The target is a DUF2147 domain-containing protein from Pseudomonadota.

Target sequence: MSFKRTAPIIVAALALPATAQAAHPIAGRWATIEGKAIVAIAPCGKAMCGRIERIVKPTPGRPQNDYKNPDPALRSRPLVGLPLLSGFEDAGSQWKGKIYDPESGKSYASKVSRNEDGTLKVQGCISIFCKTQIWTPVR

Starting antibody Fv, numbered sequentially along each chain: VH: QVQLVESGGGVVQPGRSLRLSCAASGFTFSEYIMHWVRQAPGKGLEWVAVIQTDEGEKYYADSVKGRFTISRDNSKNTLYLQMNSLRAEDTAVYYCARLVYSEKEIIATLDIWGQGTMVTVSS VL: DIQMTQSPSTLSASVGDRVTITCRASQSISDYLAWYQQKPGKAPKLLIYKASTLQSGVPLRFSGSGSGTEFTLTISSLQPDDFATYYCQQWYDFFTFGQGTKVEIK

Predicted complex (target, then binder):
């Protein structure tokens, strides 16, 4: 009678499919820098969009419309309801789209991401050159 | 008295390495995006690299990507360029330069430049 | 990659002349253009940004114009101190300099 030693068990490693990283959700109501306005971010088709929900701290003497827009036909549109964020798509670690600045009438490529503390990092960029704002959640 | 002072240039053989330094004074260095720009003898200006106000994002010209590394030490007010695998075509005066600060606009222009440091790569 | 082409490559002029330097972009860059002056043996100096805005301390004889693909630097009355090489630079997509225009005083 001969005893055979147990053969080594070869554990086949299961190859899990690579999953694309999804950016954290950005939907919600957000106070802009210094609490000047509230922006609502919500789905718009397959993308995310953001509009001014309310002006909290209006600038004295500033018209409450889009008066610096380069298109004269758009200058009469009110600030409340104004599209600020458009076409934001999930890009892995962040959302990418466009941001409109009514104080300059200029649009920028934009990156938006959720910080670990629940605030929103909002960037406007020309190419690789960005400026950053931190927006805070609103109930 | 805003000032940028480059150092670390010299004559080296192809394939060798050099580390350039840029000492900043007279402004809050940690608030400014910084660049390296080079100029070959008798030639025009060529952008080399940019670094954000911290070590977060760095970008390189295709001609140096994979060989050069930009870095900064905000506690020492110093910008660096590590140049590896140097080639004859890297021969140039190397300038550090400060990106202009604008509170409201994105303006990617260089308002303060150092005097430059010469790097010569020859056998 | 956005190419910036300057013309002329070299320009000879007399003191008091009106000098015009042109910079052409390979695609529209809006007004994201700057002009620099570089004297021999010196670092470049920023003159104009956003196509037409003078940097602080720059003499009023310098002006810039243009938008889109074609931009102009003008020196209204050339001075001896203006002998230099001039570079345009865009920041619409990365960071590209023109090849330079050398202004020589007759």
């Amino acid at each position: 009678m001969s005893f055979k030693r147990t053969a080594p068990i070869i554990v086949a490693a299961l190859a899990l499919p690579a999953t694309a990283q999804a950016a954290h959700p950005i939907a919600g109501r957000w106070a802009t820098i210094e609490g000047k306005a509230i922006v609502a971010i919500a789905p718009c088709g397959k993308a995310m969009c953001g509009r001014i929900e309310r002006i909290v701290k209006p600038t004295p003497g500033r018209p409450q419309n889009d008066y610096k827009n380069p298109d004269p036909a758009l200058r009469s549109r009110p600030l409340v309801g104004l599209p600020l964020l458009s076409g934001f798509e999930d890009a892995g670690s962040q959302w990418k789209g466009k941001i409109y600045d009514p104080e300059s009438g200029k649009s920028y490529a934009s990156k938006v991401s959720r910080n670990e503390d629940g605030t929103l990092k909002v960037q406007g960029c020309i190419s690789i050159f960005c400026k950053t704002q931190i927006w805070t959640p609103v109930r | 008295q805003v000032q940028l002072v480059e150092s670390g240039g010299g004559v080296v053989q192809p394939g060798r390495s050099l580390r350039l330094s840029c000492a900043a004074s007279g402004f809050t260095f940690s608030e400014y995006i910084m660049h390296w720009v080079r100029q070959a003898p008798g030639k025009g200006l060529e952008w080399v690299a940019v670094i954000q106000t911290d070590e977060g994002e760095k970008y390189y010209a295709d001609s140096v990507k994979g060989r050069f590394t930009i870095s900064r030490d905000n506690s020492k007010n110093t910008l660096y360029l590590q140049m590896n695998s140097l080639r004859a075509e890297d021969t140039a005066v190397y300038y550090c330069a400060r990106l202009v600060y604008s509170e409201k606009e994105i303006i990617a222009t260089l308002d303060i430049w150092g005097q430059g440091t010469m790097v010569t790569v020859s056998s | 990659d956005i190419q910036m082409t300057q013309s002329p490559s070299t320009l000879s002029a007399s003191v008091g002349d009106r000098v015009t330097i042109t910079c052409r972009a390979s695609q529209s860059i809006s007004d994201y253009l700057a002009w620099y002056q570089q004297k021999p043996g010196k670092a470049p100096k920023l003159l104009i940004y956003k196509a037409s805005t003078l940097q602080s301390g720059v003499p009023l004889r310098f002006s810039g114009s243009g938008s889109g693909t074609e931009f102009t630097l003008t020196i209204s009355s050339l001075q001896p101190d203006d002998f230099a090489t001039y570079y345009c630079q865009q920041w619409y997509d990365f960071f590209t300099f023109g090849q330079g225009t050398k202004v020589e005083i007759k």

All structures and binding outcomes here are computed predictions, not laboratory measurements.

## Variant 1

The edits are heavy-chain isoleucine 106 to methionine and light-chain aspartate 93 to tyrosine. Ile106 nestles against target Tyr108, Cys125, Ile126 and Phe129, while Asp93 grazes target Ser127.

The parent sequence, meaning the best design so far, is predicted to remain the better binder. The variant cannot be placed reliably on the target. Flexible methionine may fit less well than branched isoleucine, but either edit could be responsible.

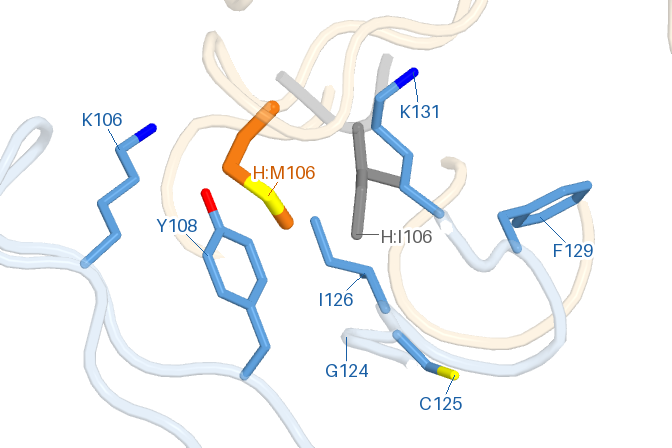
Heavy-chain isoleucine 106 to methionine, overlaid on the parent pose, with the old side chain gray, the new one orange and target residues, including Tyr108 and Phe129, blue. Throughout, dashed lines are the polar contacts of just the one model drawn; some don't hold up in repeat predictions, and the text doesn't count them.

## Variant 2

This variant changes heavy-chain isoleucine 106 to valine and heavy-chain alanine 108 to lysine. Both original residues rest against target Phe129.

Predicted binding drops sharply, and no dependable pose emerges. Valine offers less nonpolar surface, and lysine probably forces bulk and charge against the aromatic ring.

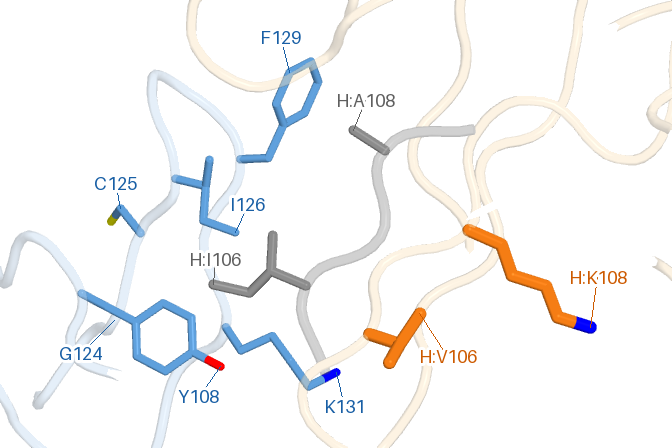
Heavy-chain isoleucine 106 to valine and alanine 108 to lysine, overlaid on the parent pose near target Ile126 and Phe129.

## Variant 3

Light-chain aspartate 31 to asparagine comes with light-chain aspartate 93 to threonine. Asp31 has no consistent target contact, and Asp93 only brushes target Ser127.

The pair is predicted to destabilize the complex, leaving its geometry uncertain. The contacts do not explain this, though losing two negative charges might weaken attraction to a site bearing several lysines.

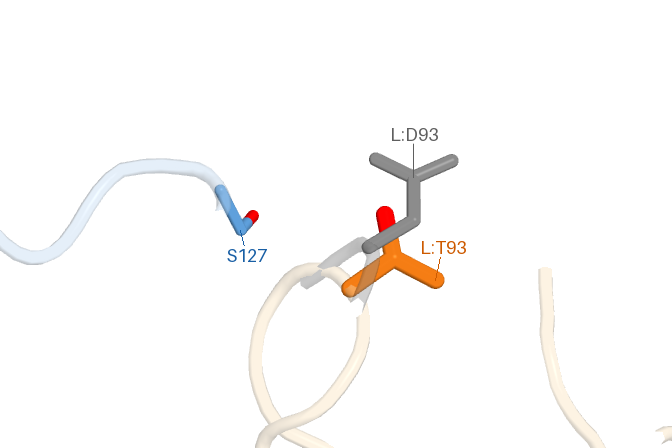
Light-chain aspartate 93 to threonine beside target Ser127.

## Variant 4

Next are heavy-chain leucine 99 to valine and light-chain phenylalanine 94 to isoleucine. Leu99 skims target Phe129, while Phe94 leans on target Ile128 and makes a backbone hydrogen bond to target Ser127.

Predicted affinity is similar, so the parent sequence stays. Both side-chain contacts fade, but the backbone bond survives and heavy-chain Ile106 picks up target Gly124, which may compensate.

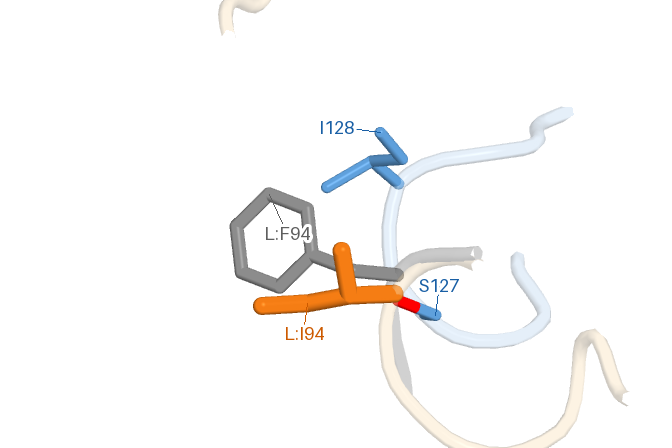
Light-chain phenylalanine 94 to isoleucine beside target Ser127 and Ile128.

## Variant 5

The edits are heavy-chain isoleucine 106 to glutamine and light-chain aspartate 31 to glutamate. Ile106 covers the nonpolar patch around target Ile126 and Phe129, whereas Asp31 has no regular partner.

The antibody is expected to bind less tightly. Its pose is unresolved, but a polar amide is plausibly a poor substitute for hydrocarbon on this patch.

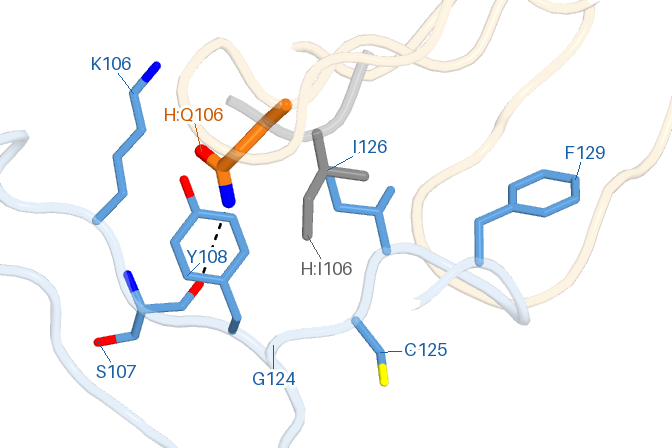
Heavy-chain isoleucine 106 to glutamine near target Tyr108, Ile126 and Phe129.

## Variant 6

Two heavy-chain edits come together: glutamine 52 to tyrosine and leucine 99 to glutamine. The old residues lightly touch target Ile128 and Phe129, respectively.

Modelled binding is enhanced, and both edits enter the parent sequence. Tyr52 hydrogen-bonds to the backbone of target Ile128 and Cys130, while Gln99 remains a marginal contact. The new bonds are a likely explanation, although neither edit is tested alone.

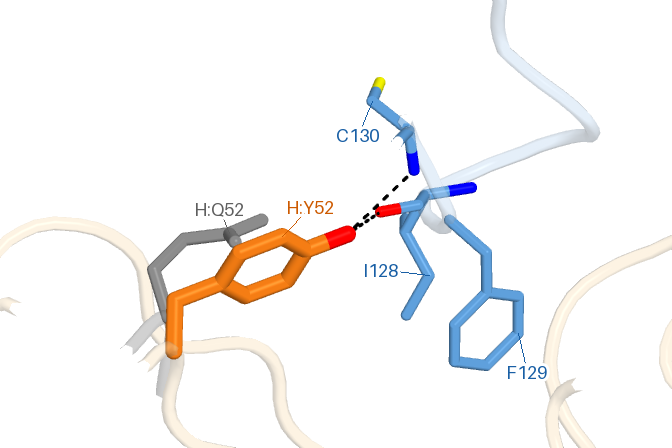
Heavy-chain glutamine 52 to tyrosine beside target Ile128, Phe129 and Cys130.

## Variant 7

Heavy-chain tyrosine 59 to arginine and light-chain phenylalanine 94 to serine replace two rings that lie against target Ile128.

The parent sequence comes out ahead in predicted binding. Arg59 still meets Ile128, and heavy-chain Ile106 adds target Cys130, but Ser94 keeps only its backbone bond to target Ser127. Removing both rings may leave Ile128 poorly covered.

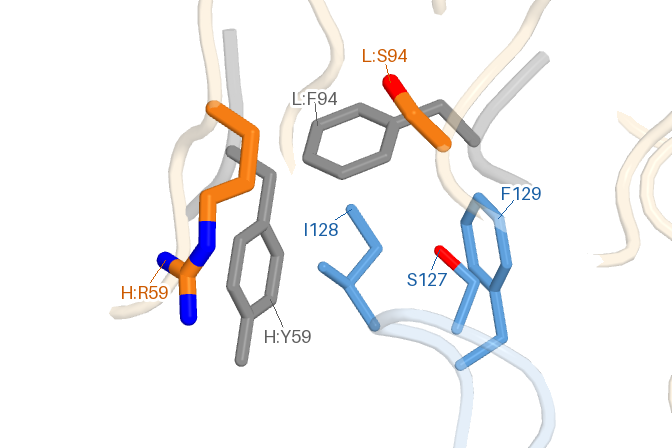
Heavy-chain tyrosine 59 to arginine and light-chain phenylalanine 94 to serine around target Ser127 and Ile128.

## Variant 8

Here heavy-chain isoleucine 106 to glutamine joins light-chain aspartate 93 to tryptophan. Ile106 now reaches target Lys131 as well as the nonpolar patch, and Asp93 grazes target Ser127.

Computed binding falls steeply, with no trustworthy pose. Glutamine again seems ill-suited to the patch, and exchanging a negative charge for bulky tryptophan may add to the cost.

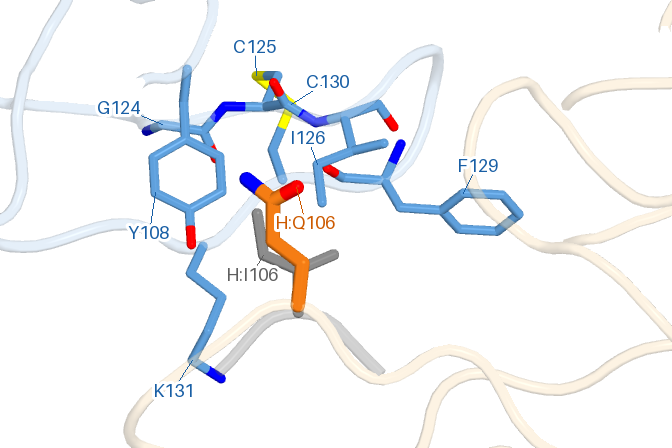
Heavy-chain isoleucine 106 to glutamine, overlaid on the parent pose near target Tyr108, Phe129 and Lys131.

## Variant 9

The edits are light-chain tyrosine 92 to valine and light-chain phenylalanine 94 to tyrosine. Tyr92 skims target Ile126 and Ser127, while Phe94 engages target Ser127 and Ile128.

Together they are predicted to stabilize the complex, and both are carried forward. The contacts are unchanged and do not explain the gain, though tyrosine preserves a ring against Ile128.

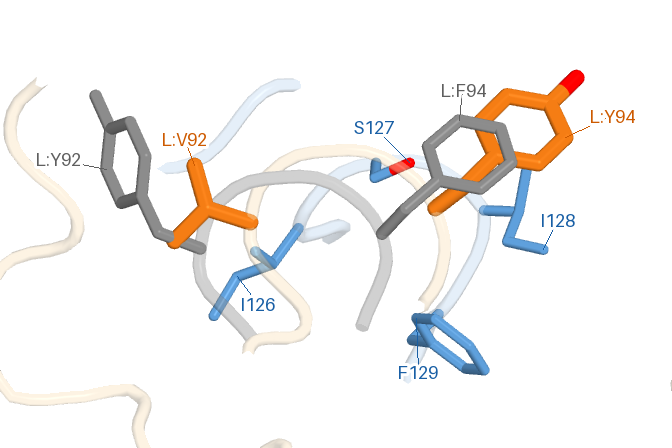
Light-chain tyrosine 92 to valine and phenylalanine 94 to tyrosine along target Ile126 through Phe129.

## Variant 10

Heavy-chain tyrosine 52 to histidine is paired with heavy-chain serine 102 to aspartate. Tyr52 bonds to the backbone of target Ile128 and Cys130, and Ser102 makes a backbone hydrogen bond to target Lys131.

Computed affinity is about the same, and neither edit is kept. His52 retains the Ile128 bond but not the one to Cys130. Asp102 preserves the Lys131 bond, presumably because it does not depend on the side chain.

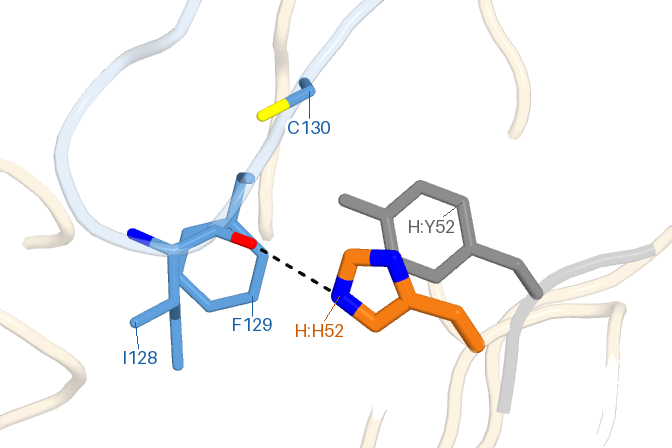
Heavy-chain tyrosine 52 to histidine beside target Ile128 and Cys130.

## Variant 11

This variant combines heavy-chain serine 102 to aspartate with light-chain phenylalanine 95 to isoleucine. Ser102 has its backbone bond to target Lys131, and Phe95 presses on target Phe129.

The antibody is expected to bind more tightly, making this the new parent sequence. Both contacts persist, and light-chain Asp31 gains a salt bridge to target Lys106. A small shift in seating could account for that, but neither edit can be credited alone.

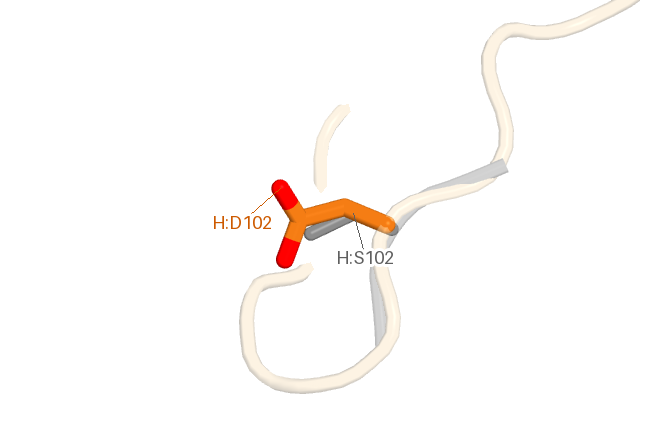
Heavy-chain serine 102 to aspartate, with no target residue close enough to draw.

## Variant 12

The heavy-chain edits here are tyrosine 52 to lysine and glutamate 103 to glycine. Tyr52 bonds to target Ile128 and Cys130, while Glu103 now just reaches target Lys131.

Predicted binding is essentially unaltered, so the parent sequence stands. Lys52 bonds to the Ile128 backbone only, Gly103 stays peripheral, and heavy-chain Gln99 settles against target Phe129. As with histidine, one hydrogen bond from position 52 may suffice.

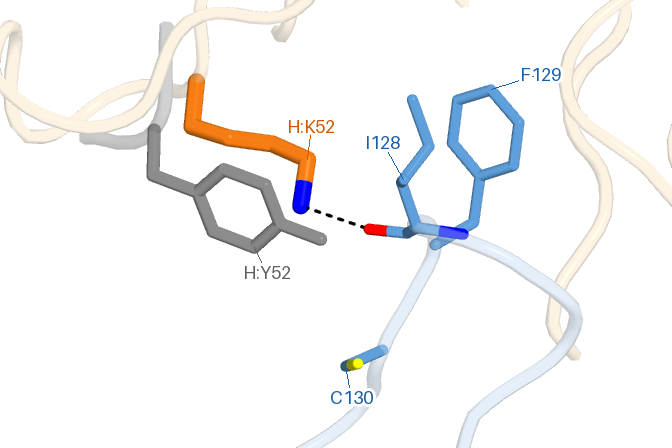
Heavy-chain tyrosine 52 to lysine beside target Ile128 and Cys130.

## Variant 13

Heavy-chain lysine 104 to tryptophan accompanies heavy-chain isoleucine 106 to methionine. Lys104 brushes target Lys131, and Ile106 spans the nonpolar patch.

The parent sequence is predicted to be by far the better binder. Met106 keeps target Ile126 and Lys131 and adds Cys130, but loses Tyr108, Cys125 and Phe129. Trp104 makes only glancing contacts. Heavy-chain Glu105 now meets target Ser104 and light-chain Tyr32 meets target Lys106, but these gains apparently cannot replace the central packing.

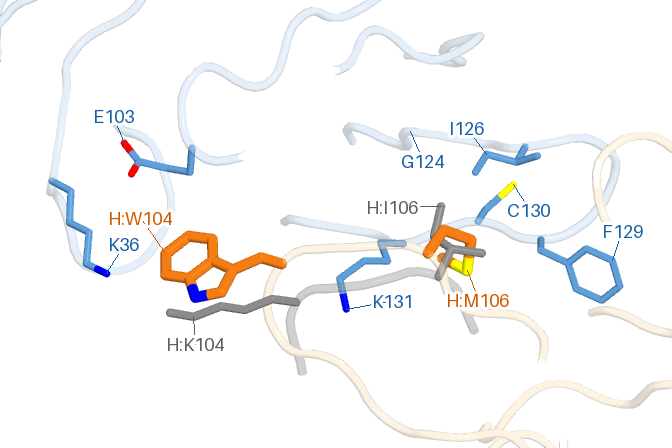
Heavy-chain lysine 104 to tryptophan and isoleucine 106 to methionine near target Lys36, Ile126 and Lys131.

## Variant 14

The edits are heavy-chain isoleucine 106 to tyrosine and light-chain valine 92 to tyrosine. Ile106 sits on the nonpolar patch, and Val92 skims target Ile126 and Ser127.

Modelled binding drops heavily. Yet Tyr106 keeps isoleucine's partners, adds target Cys130 and hydrogen-bonds to the backbone of target Gly124. Polar contacts also form with target Lys111 and Lys131. However, heavy-chain His35 loses target Phe129, and light-chain Asp31 loses its salt bridge. The larger ring may unseat the interface, although restoring Tyr92 could contribute.

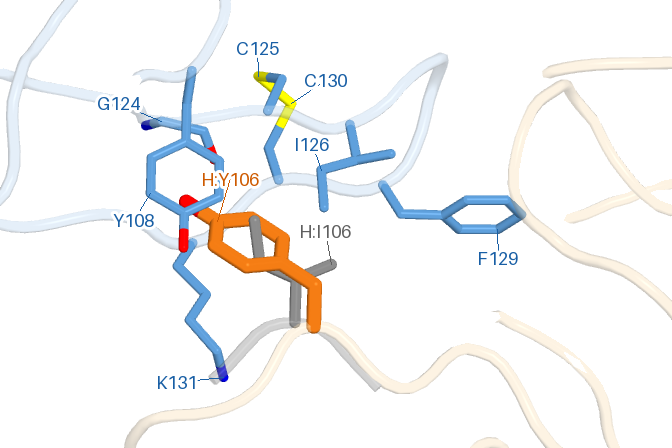
Heavy-chain isoleucine 106 to tyrosine near target Tyr108, Gly124 and Phe129.

## Variant 15

Heavy-chain tyrosine 59 to arginine comes with light-chain tyrosine 32 to isoleucine. The rings rest on target Ile128 and Ile126, respectively.

The edits are predicted to destabilize the complex. Both contacts remain, but Arg59 lies near target Lys111. Charge repulsion, the loss of aromatic surface, or both may be responsible.

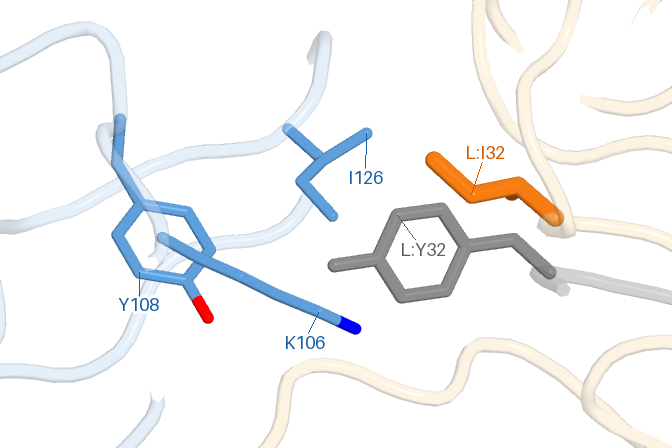
Light-chain tyrosine 32 to isoleucine near target Lys106, Tyr108 and Ile126.

## What the predictions favor

Variant 11 is the best design, predicted to bind far better than the start, with moderate confidence in its modelled interface. It carries heavy-chain Tyr52, Gln99 and Asp102, plus light-chain Val92, Tyr94 and Ile95.

Final sequence: VH: QVQLVESGGGVVQPGRSLRLSCAASGFTFSEYIMHWVRQAPGKGLEWVAVIYTDEGEKYYADSVKGRFTISRDNSKNTLYLQMNSLRAEDTAVYYCARQVYDEKEIIATLDIWGQGTMVTVSS VL: DIQMTQSPSTLSASVGDRVTITCRASQSISDYLAWYQQKPGKAPKLLIYKASTLQSGVPLRFSGSGSGTEFTLTISSLQPDDFATYYCQQWVDYITFGQGTKVEIK

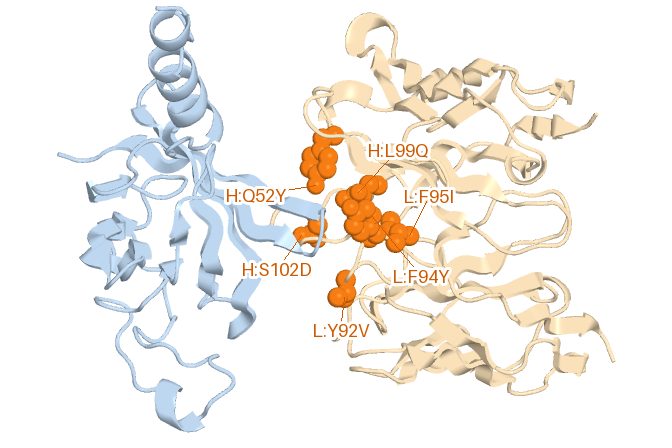
The final complex, with the target pale blue, the antibody pale orange and side chains that differ from the start as orange spheres.

The predictions favor a snug, largely nonpolar grip on target Ile126, Ile128 and Phe129. Heavy-chain Ile106 appears central: every variant replacing it fares worse, although each carries a second edit. Around target Phe129, the favored arrangement has heavy-chain His35 and small Ala108, with hydrophobic light-chain Trp91 and Ile95. Aromatic rings at heavy-chain 59 and light-chain 32 and 94 cover the two target isoleucines, though isoleucine also seems tolerated at 94.

Around that core, the predictions favor a side chain at heavy-chain 52 that donates a hydrogen bond to the target backbone, backbone bonds at heavy-chain 102 and light-chain 94, and aspartate at light-chain 31 facing target Lys106. With the caution that all edits come in pairs, they argue against bulk and charge at heavy-chain 108, arginine at heavy-chain 59, replacing light-chain Asp93, and gaining extra contacts at the expense of the fit around target Phe129.